Student: A loop tryptophan stands out in this site on a DUF503 domain-containing protein from Planctomycetota. The binder is an antibody Fv, numbered sequentially along each chain.

Target: MLKVGILQLHIEIPWAESLKDKRSVIKSIKDKTRRRFNVSISEFDNLDVPNGASLAIVMAGTDAKYILGALDKFRETMREWPEANLIDHQVEIL

Starting binder: VH: QVQLVQSGAEVKKPGASVKVSCKASGYTFTTYFMNWMRQAPGQGLEWMGWILPYNGKTKYADKFQGRVTFTLDTSISTAYMELSRLRSDDTAVYYCARAVEPGETYPAYWGQGTLVTVSS VL: DVVMTQSPLSLPVTLGQPASISCRSSQSLLLSKYYNYLHWYLQKPGQSPQLLIYKASYRASGVPDRFSGSGSGTDFTLKISRVEAEDVGVYYCMQSLKTPHTFGQGTKLEIK

A model of the two together, with the target as the first chain:
Amino acid sequence: MLKVGILQLHIEIPWAESLKDKRSVIKSIKDKTRRRFNVSISEFDNLDVPNGASLAIVMAGTDAKYILGALDKFRETMREWPEANLIDHQVEIL
Amino acid sequence: QVQLVQSGAEVKKPGASVKVSCKASGYTFTTYFMNWMRQAPGQGLEWMGWILPYNGKTKYADKFQGRVTFTLDTSISTAYMELSRLRSDDTAVYYCARAVEPGETYPAYWGQGTLVTVSS
Amino acid sequence: DVVMTQSPLSLPVTLGQPASISCRSSQSLLLSKYYNYLHWYLQKPGQSPQLLIYKASYRASGVPDRFSGSGSGTDFTLKISRVEAEDVGVYYCMQSLKTPHTFGQGTKLEIK
């Protein structure tokens, strides 16, 4: 049975002065994510805000418990991210 | 425990430079912003800037731009602040302070302070 | 620069009584509708500053619950519900939303 995990992360980048600063942070997150996780990652809200971002992380599979574990591991990586502060998150399995 | 230990007091003449060290322990040095502040005798606190050891990015307060440089030696978990072309109104206690959490800039853990006296 | 204005600058208080310190910024400190980047510090005599309240209303680790912060945008308040002798020192508000980060002038709390 198909399962789809969706993790929404809300981050702040208090030191960012421009959208260029934000794009650099988002690129760094995406690059590290692609190296370590089999997920799709994109920004879905606050696109024109330099100090904040909302990210969607999506994982498909057949095992909901495995998907939740992987998304939780990714979220823990973001909790300690040096360039940005994780403010809030939501997780859902469809 | 997070600990920041700064170098000892310095006496300098006008026109000289000073370099204050801040050795960090008890945490992953590269993960947190490091701030530098100063406090002139009997006066309030003044932010000088920050450095993020993760990538070396710096921000300096405009009044110090061109005179201050933040550097790092990550192999010994140490941050440095160098202030050049000193004048008497640079006499102050200088503090390093680590940010509260990853991604945040505001300080939470402060060094003990380093008195720099600039006099003829 | 964002100007931070504290009131009062001198605050004599009787032991056990409440105390209140106001901080006003020249610009809003609210980021992305989530947090106000306004922080409170205490510098006890002869010591380095210590963080009391961060993001307007959150107590730092180890700070007694008699300290509370409130406010949003440009107007912020630090309250001490019952002043104790160990609360003596200079209180600073600080904003970290704009560079340069700036502090208020300080409020000296002392026991009368």
């Amino acid at each position: 049975m198909l399962k789809v995990g969706i993790l929404q992360l809300h981050i702040e980048i208090p030191w960012a002065e421009s959208l260029k600063d934000k794009r650099s942070v988002i690129k760094s997150i995406k690059d590290k994510t692609r190296r370590r996780f089999n997920v799709s990652i994109s920004e879905f809200d606050n696109l024109d805000v330099p100090n904040g971002a909302s990210l969607a992380i999506v994982m498909a599979g057949t095992d909901a418990k495995y998907i939740l574990g992987a998304l939780d591991k990714f979220r823990e990586t973001m909790r300690e991210w040096p360039e940005a502060n994780l403010i809030d998150h939501q997780v859902e399995i469809l | 425990q997070v600990q920041l230990v700064q170098s000892g007091a310095e006496v300098k003449k006008p026109g000289a430079s000073v370099k204050v060290s801040c050795k960090a322990s008890g945490y992953t040095f590269t993960t947190y912003f490091m701030n530098w502040m100063r406090q002139a005798p009997g006066q309030g606190l003044e932010w000088m800037g920050w450095i993020l050891p993760y990538n070396g990015k710096t921000k300096y307060a405009d009044k110090f731009q061109g005179r201050v440089t933040f550097t790092l030696d990550t192999s010994i978990s140490t941050a440095y602040m160098e202030l050049s072309r000193l004048r008497s109104d640079d006499t102050a206690v200088y503090y390093c302070a680590r940010a509260v959490e990853p991604g945040e800039t505001y300080p939470a853990y402060w060094g003990q302070g380093t008195l720099v006296t600039v006099s003829s | 620069d964002v100007v931070m204005t504290q009131s009062p600058l001198s605050l004599p208080v009787t032991l056990g009584q409440p105390a209140s310190i106001s901080c006003r910024s020249s610009q809003s400190l609210l980021l992305s509708k989530y947090y106000n980047y306004l922080h409170w510090y205490l510098q006890k005599p002869g010591q380095s500053p210590q963080l009391l309240i961060y993001k307007a209303s959150y107590r730092a680790s180890g700070v007694p619950d008699r300290f509370s912060g409130s406010g949003s945008g440009t107007d912020f308040t630090l309250k001490i519900s019952r002043v104790e002798a160990e609360d003596v020192g200079v209180y600073y508000c600080m904003q970290s939303l704009k560079t340069p980060h700036t502090f208020g002038q300080g409020t000296k709390l002392e026991i009368k």

How does the antibody sit around that tryptophan?

Tutor: Every structure and binding effect here is computed rather than measured. Target W15 lies against heavy-chain F33, W50 and K57. Other heavy-chain residues meet target E17 and the stretch from E80 to N85, while the light chain reaches target E12, P14, E17, N51 and I87. Each design is compared with the template, meaning the best design so far.

Student: Does the binder attach better after heavy-chain Y54L?

Tutor: No, it is predicted to attach far less well. The tyrosine, in CDR-H2, rests against target P82 and E83. With leucine, no reliable bound arrangement emerges, so there are no new contacts to read. Aromatic rings often stack well on proline, which may be what leucine cannot supply.

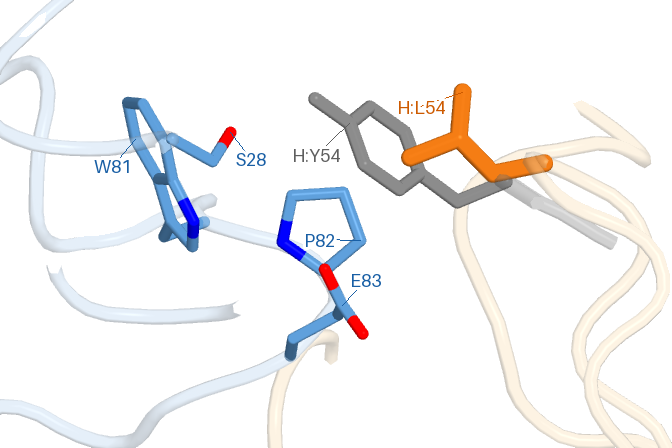
Heavy-chain Y54L, with the old side chain gray, the new one orange, and target S28, W81, P82 and E83 blue. Here and below, any dashes link polar atoms that lie close in one sampled model; the text follows the consensus of the predictions, so the two can differ.

Student: Does heavy-chain T31N gain or lose affinity?

Tutor: Neither, by the prediction, so the template stays. This CDR-H1 threonine only grazes target E80 and P82. Asparagine settles more closely against P82, but exchanging one small polar side chain for another brings no clear benefit.

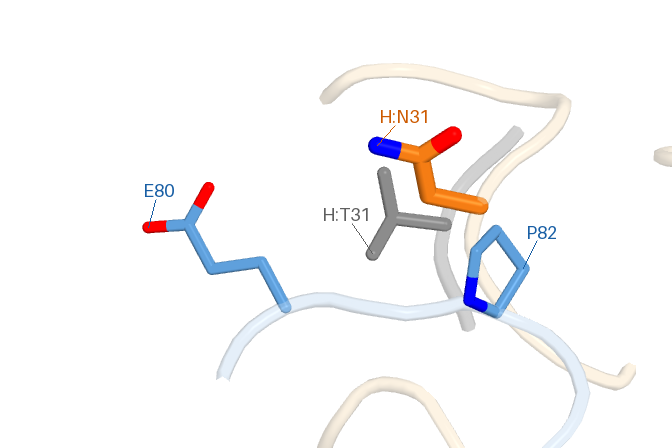
Heavy-chain T31N beside target E80 and P82.

Student: Does light-chain T99A strengthen binding?

Tutor: Yes, predicted binding strengthens, and this becomes the template. The CDR-L3 threonine hydrogen-bonds to target E17, whereas alanine has no hydroxyl and hardly reaches it. Elsewhere, heavy-chain P102 gains a backbone hydrogen bond to target N85. Perhaps the smaller side chain lets the antibody settle differently, trading one bond for a more useful one.

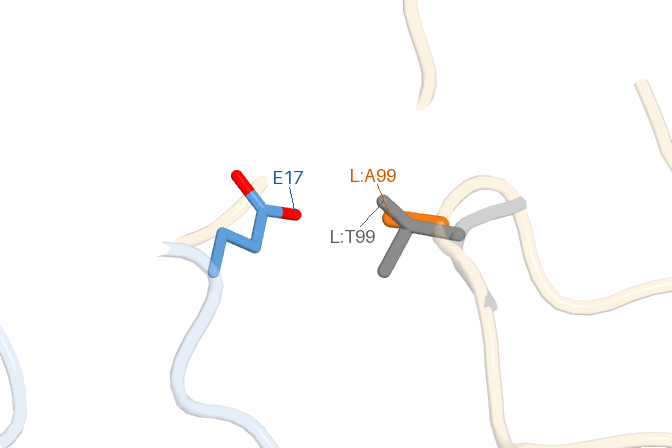
Light-chain T99A beside target E17.

Student: Would skipping heavy-chain V100L mean missing a better binder?

Tutor: Yes, it is expected to bind better, and it joins light-chain T99A in the template. Neither valine nor leucine at this CDR-H3 position keeps a steady contact with the target, so the contacts don't explain the gain. The larger hydrophobic side chain might support the loop from within the antibody.

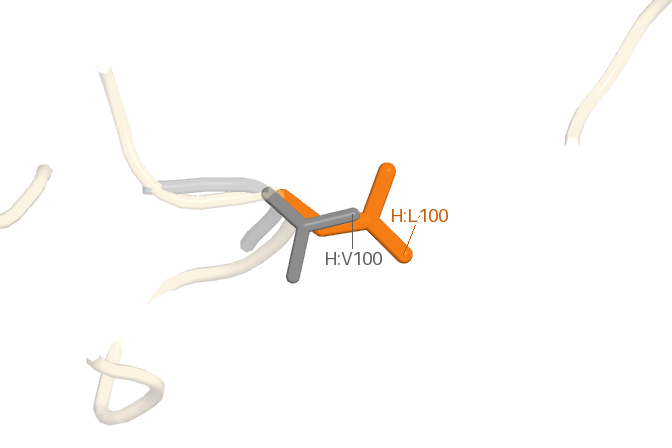
Heavy-chain V100L, with no target residue near enough to be drawn.

Student: Does heavy-chain N55D retain less affinity than the template?

Tutor: No, its computed affinity is about the same, and it isn't carried forward. The CDR-H2 asparagine just brushes target E83, and aspartate puts a negative charge near that glutamate. Heavy-chain K57 gains a salt bridge to E83, while heavy-chain E104 loses its hydrogen bond to target N85. The gain and the costs plausibly cancel.

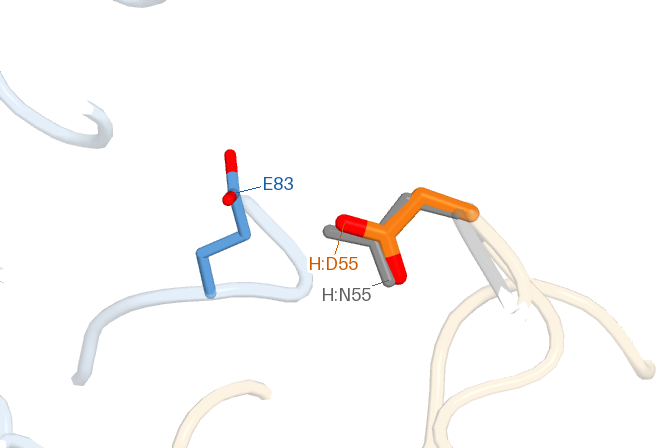
Heavy-chain N55D beside target E83.

Student: Is attachment better with heavy-chain F33S?

Tutor: No, modelled attachment is far poorer. The CDR-H1 phenylalanine presses against target W15, and with serine the antibody cannot be placed with confidence. A tryptophan offers a broad, mostly nonpolar surface, which a small polar side chain probably cannot cover.

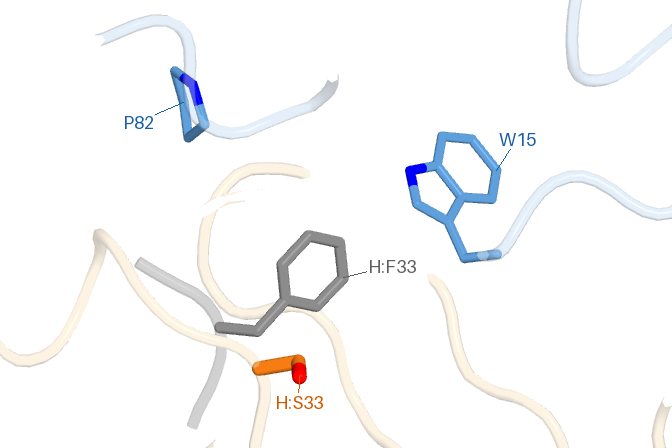
Heavy-chain F33S with target W15 and P82.

Student: Which way does affinity move with heavy-chain Y54M?

Tutor: It falls steeply in the prediction. Methionine still lies against target P82 and E83, as tyrosine does. However, heavy-chain P102 loses its backbone hydrogen bond to target N85, and light-chain L31 loses the contact it has with target P14 in the template. A flexible side chain may touch the same residues as a flat ring without holding the antibody in the same position.

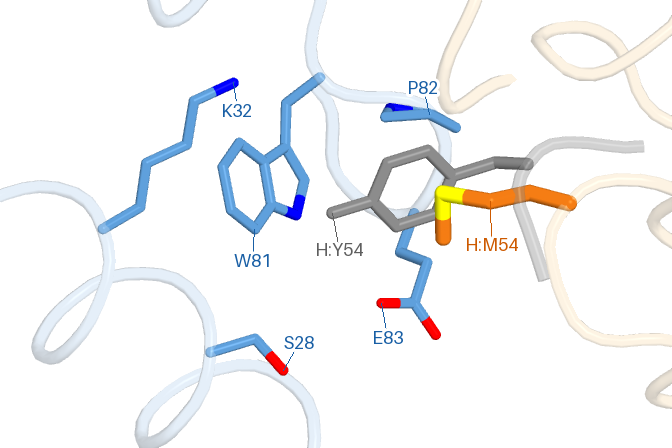
Heavy-chain Y54M with target S28, K32, W81, P82 and E83.

Student: Does heavy-chain Y54K make binding stronger?

Tutor: No, predicted binding is much weaker. Lysine keeps the contact with target P82 but not with E83, and the backbone bond from heavy-chain P102 to target N85 disappears again. A positive charge might seem suited to the nearby glutamate, yet no salt bridge appears. Shape seems to count for more than charge here.

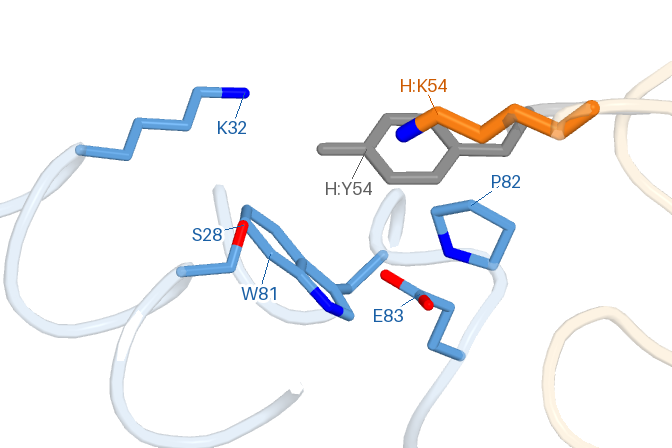
Heavy-chain Y54K with target S28, K32, W81, P82 and E83.

Student: Would leaving out heavy-chain E104Q cost us a better binder?

Tutor: Yes, it is predicted to bind better, so it enters the template. Both side chains at this CDR-H3 position lie against target N85 and hydrogen-bond to it, but now heavy-chain E101 bonds to N85 as well. Glutamine keeps glutamate's length, drops the charge, and can donate hydrogen bonds as well as accept them. That may suit a site with several acidic residues, including nearby target E12.

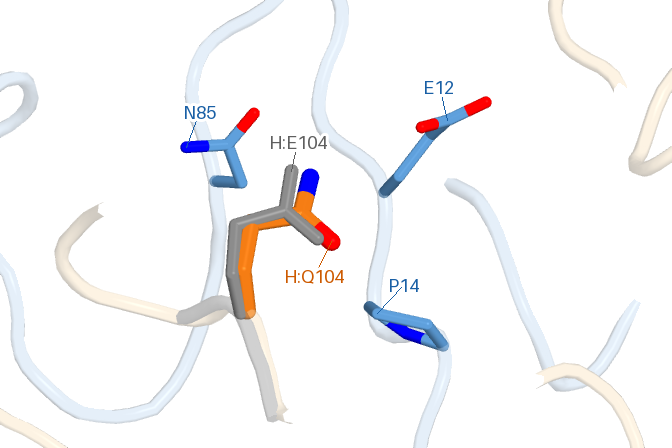
Heavy-chain E104Q with target E12, P14 and N85.

Student: Does heavy-chain Q104D hold less affinity than this new template?

Tutor: Yes, its computed affinity is lower. Aspartate still hydrogen-bonds to target N85 but no longer nestles against it. Heavy-chain E101 loses its bond to N85, and light-chain Y37 loses its packing against target E12, although heavy-chain T105 picks up contact with target W15. Shorter reach and the returning negative charge could both contribute.

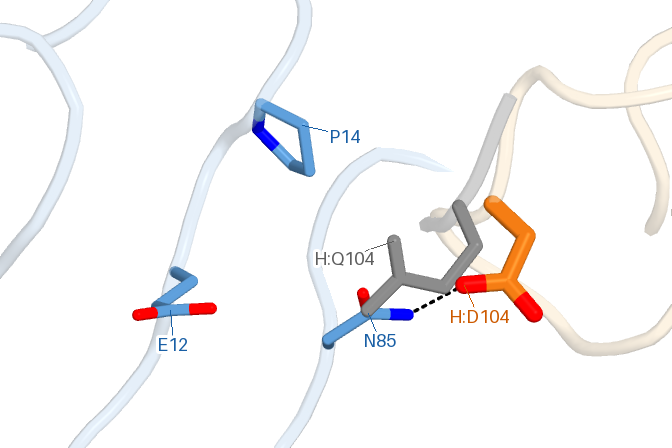
Heavy-chain Q104D with target E12, P14 and N85.

Student: Does the antibody attach better with light-chain Y35F?

Tutor: No, it is modelled to attach about as before, and the template keeps tyrosine. Either ring at this CDR-L1 position rests on target E12 and I87. Phenylalanine lacks only the hydroxyl, which suggests that this group adds little here.

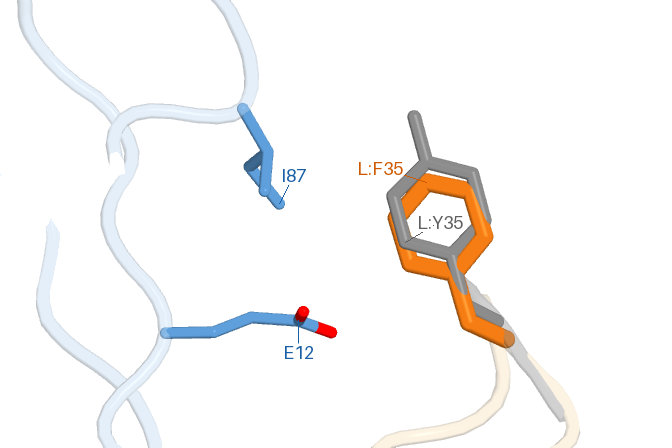
Light-chain Y35F with target E12 and I87.

Student: Is affinity gained or lost with heavy-chain G103M?

Tutor: A great deal is lost, according to the prediction. This CDR-H3 glycine makes a backbone-to-backbone hydrogen bond with target P82, and the methionine design yields no trustworthy complex. Having no side chain, glycine lets backbones approach closely and take unusual turns. Methionine probably crowds that approach or reshapes the loop.

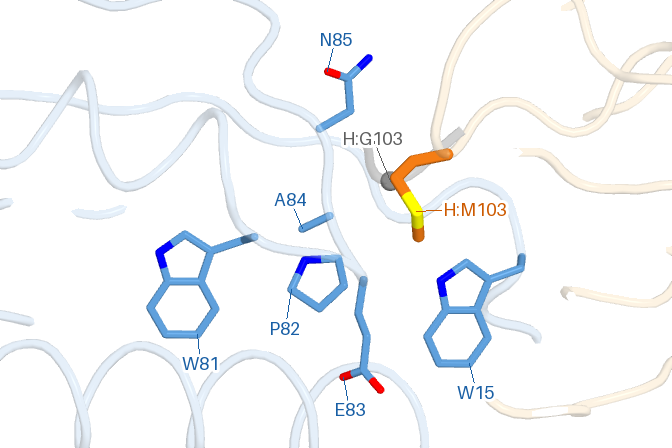
Heavy-chain G103M with target W15 and the stretch from W81 to N85.

Student: Does heavy-chain P102L tighten binding?

Tutor: No, modelled binding gets far weaker. Leucine preserves proline's contact with target E80 and its backbone bond to target N85. The losses lie elsewhere: heavy-chain L52 leaves target P82, heavy-chain E101 stops bonding to N85, and light-chain L31 leaves target P14. Proline's ring restricts the backbone, so it may hold CDR-H3 in a shape that the wider interface depends on.

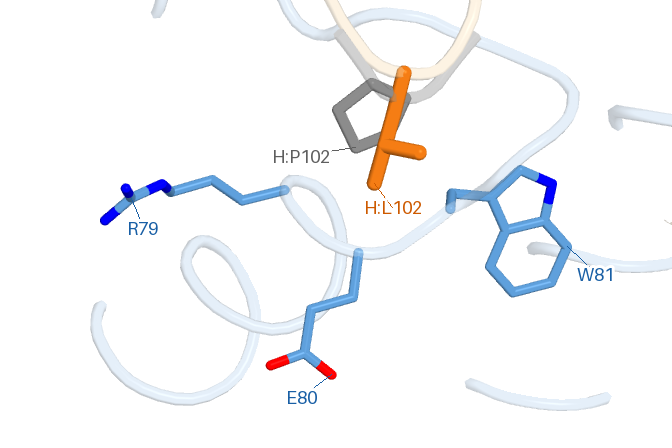
Heavy-chain P102L with target R79, E80 and W81.

Student: Would passing over light-chain S32Y mean missing an improvement?

Tutor: No, it is expected to bind about the same, so serine stays. That CDR-L1 serine skims target N51 and G52, while the larger tyrosine leans on target V49 and G52. There is evidently room for a ring, but the added contact seems to contribute little.

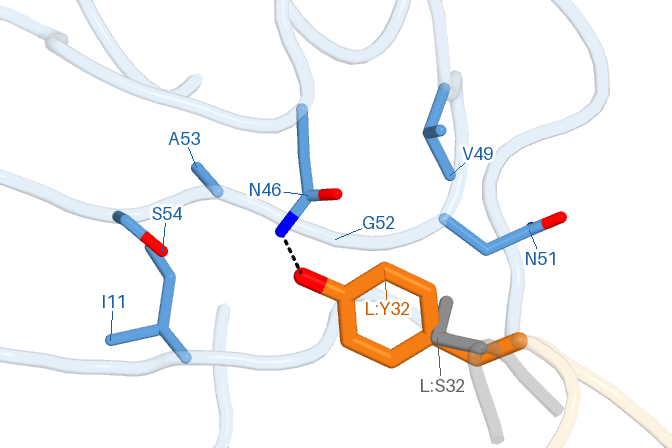
Light-chain S32Y with nearby target residues, including V49, N51 and G52.

Student: On the present template, does heavy-chain T31N leave less affinity?

Tutor: No, predicted affinity is again about level, and the mutation is left out. As before, asparagine replaces threonine's glancing contacts with target E80 and P82 by a closer fit against P82. The mutations adopted in between don't appear to change its value.

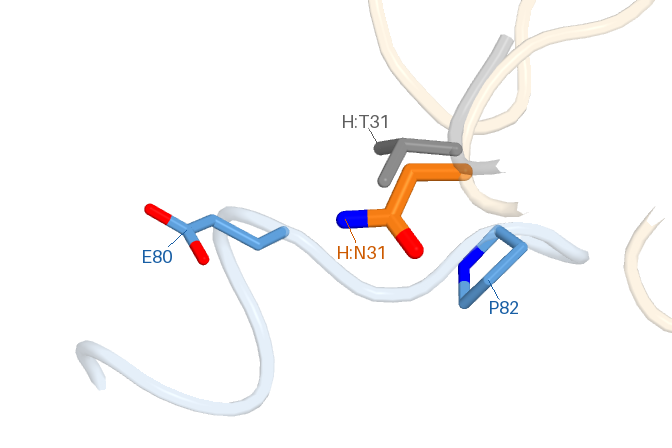
Heavy-chain T31N with target E80 and P82.

Student: Does heavy-chain Y54R help the binder attach?

Tutor: No, computed attachment is far worse. Arginine meets target P82 but gives up tyrosine's contact with E83, and heavy-chain E101, P102 and Q104 all lose their hydrogen bonds to target N85. Leucine, methionine, lysine and arginine differ in charge and reach, but all lack an aromatic ring. That is a likely common cause, though none of these designs separates tyrosine's ring from its hydroxyl.

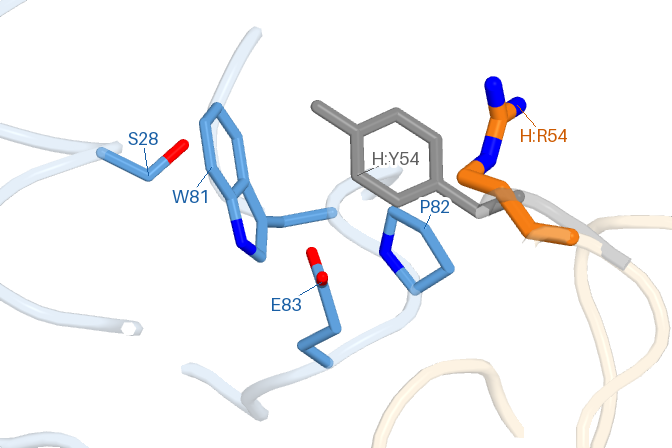
Heavy-chain Y54R with target S28, W81, P82 and E83.

Student: Does heavy-chain Q104S raise or lower affinity?

Tutor: It lowers predicted affinity. Serine only brushes target P14 and N85, losing glutamine's hydrogen bond and close fit with N85, and the bond from heavy-chain E101 to N85 goes too. Serine is neutral, so removing the charge is apparently not enough. Taken with glutamate and aspartate, it suggests that this position benefits from both length and neutrality.

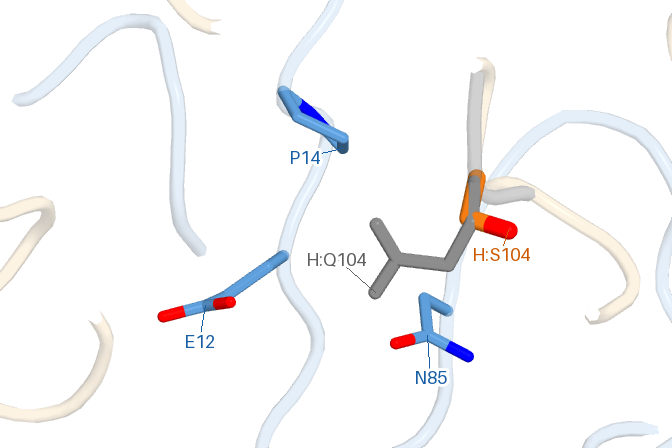
Heavy-chain Q104S with target E12, P14 and N85.

Student: Which design ranks highest overall?

Tutor: The one carrying heavy-chain V100L/E104Q and light-chain T99A. It is predicted to bind far better than the start, and its interface is modelled with confidence.

Final binder: VH: QVQLVQSGAEVKKPGASVKVSCKASGYTFTTYFMNWMRQAPGQGLEWMGWILPYNGKTKYADKFQGRVTFTLDTSISTAYMELSRLRSDDTAVYYCARALEPGQTYPAYWGQGTLVTVSS VL: DVVMTQSPLSLPVTLGQPASISCRSSQSLLLSKYYNYLHWYLQKPGQSPQLLIYKASYRASGVPDRFSGSGSGTDFTLKISRVEAEDVGVYYCMQSLKAPHTFGQGTKLEIK

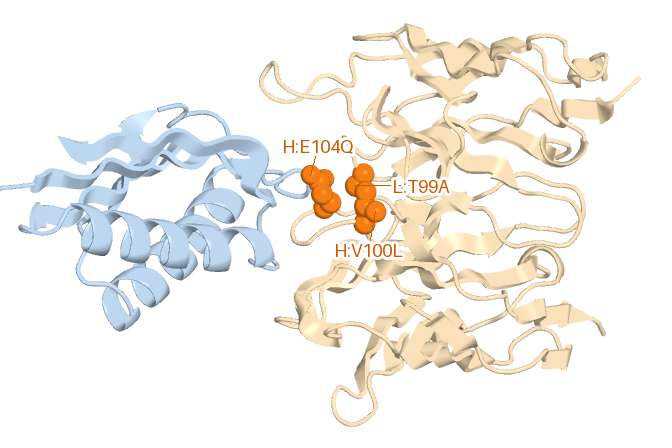
The whole final complex, with the target pale blue, the binder pale orange, and the side chains that differ from the start as orange spheres.

Student: What does this target want from a binder?

Tutor: The predictions favor aromatic side chains at two places: heavy-chain F33 against target W15, and heavy-chain Y54 against target P82 and E83. In CDR-H3, they favor proline at heavy-chain 102 and glycine at 103, whose backbones bond to target N85 and P82 respectively. They also favor a long, neutral amide at heavy-chain 104, which joins heavy-chain E101 in bonding to N85. Leucine at heavy-chain 100 and alanine at light-chain 99 are preferred despite making little or no target contact.

Around that core, heavy-chain W50 and K57 flank target W15, heavy-chain L52 lies on target P82 and E83, heavy-chain K59 forms a salt bridge with target E17, and light-chain L31 and Y37 cover target E12 and P14, though no design varies these residues. Light-chain 35 accepts either tyrosine or phenylalanine, and extra contact at heavy-chain 31 or light-chain 32 brings no clear predicted gain. On the heavy chain, the predictions argue against a small polar residue at 33, aliphatic or basic replacements at 54, giving up the proline at 102, bulk at 103, and short or acidic side chains at 104.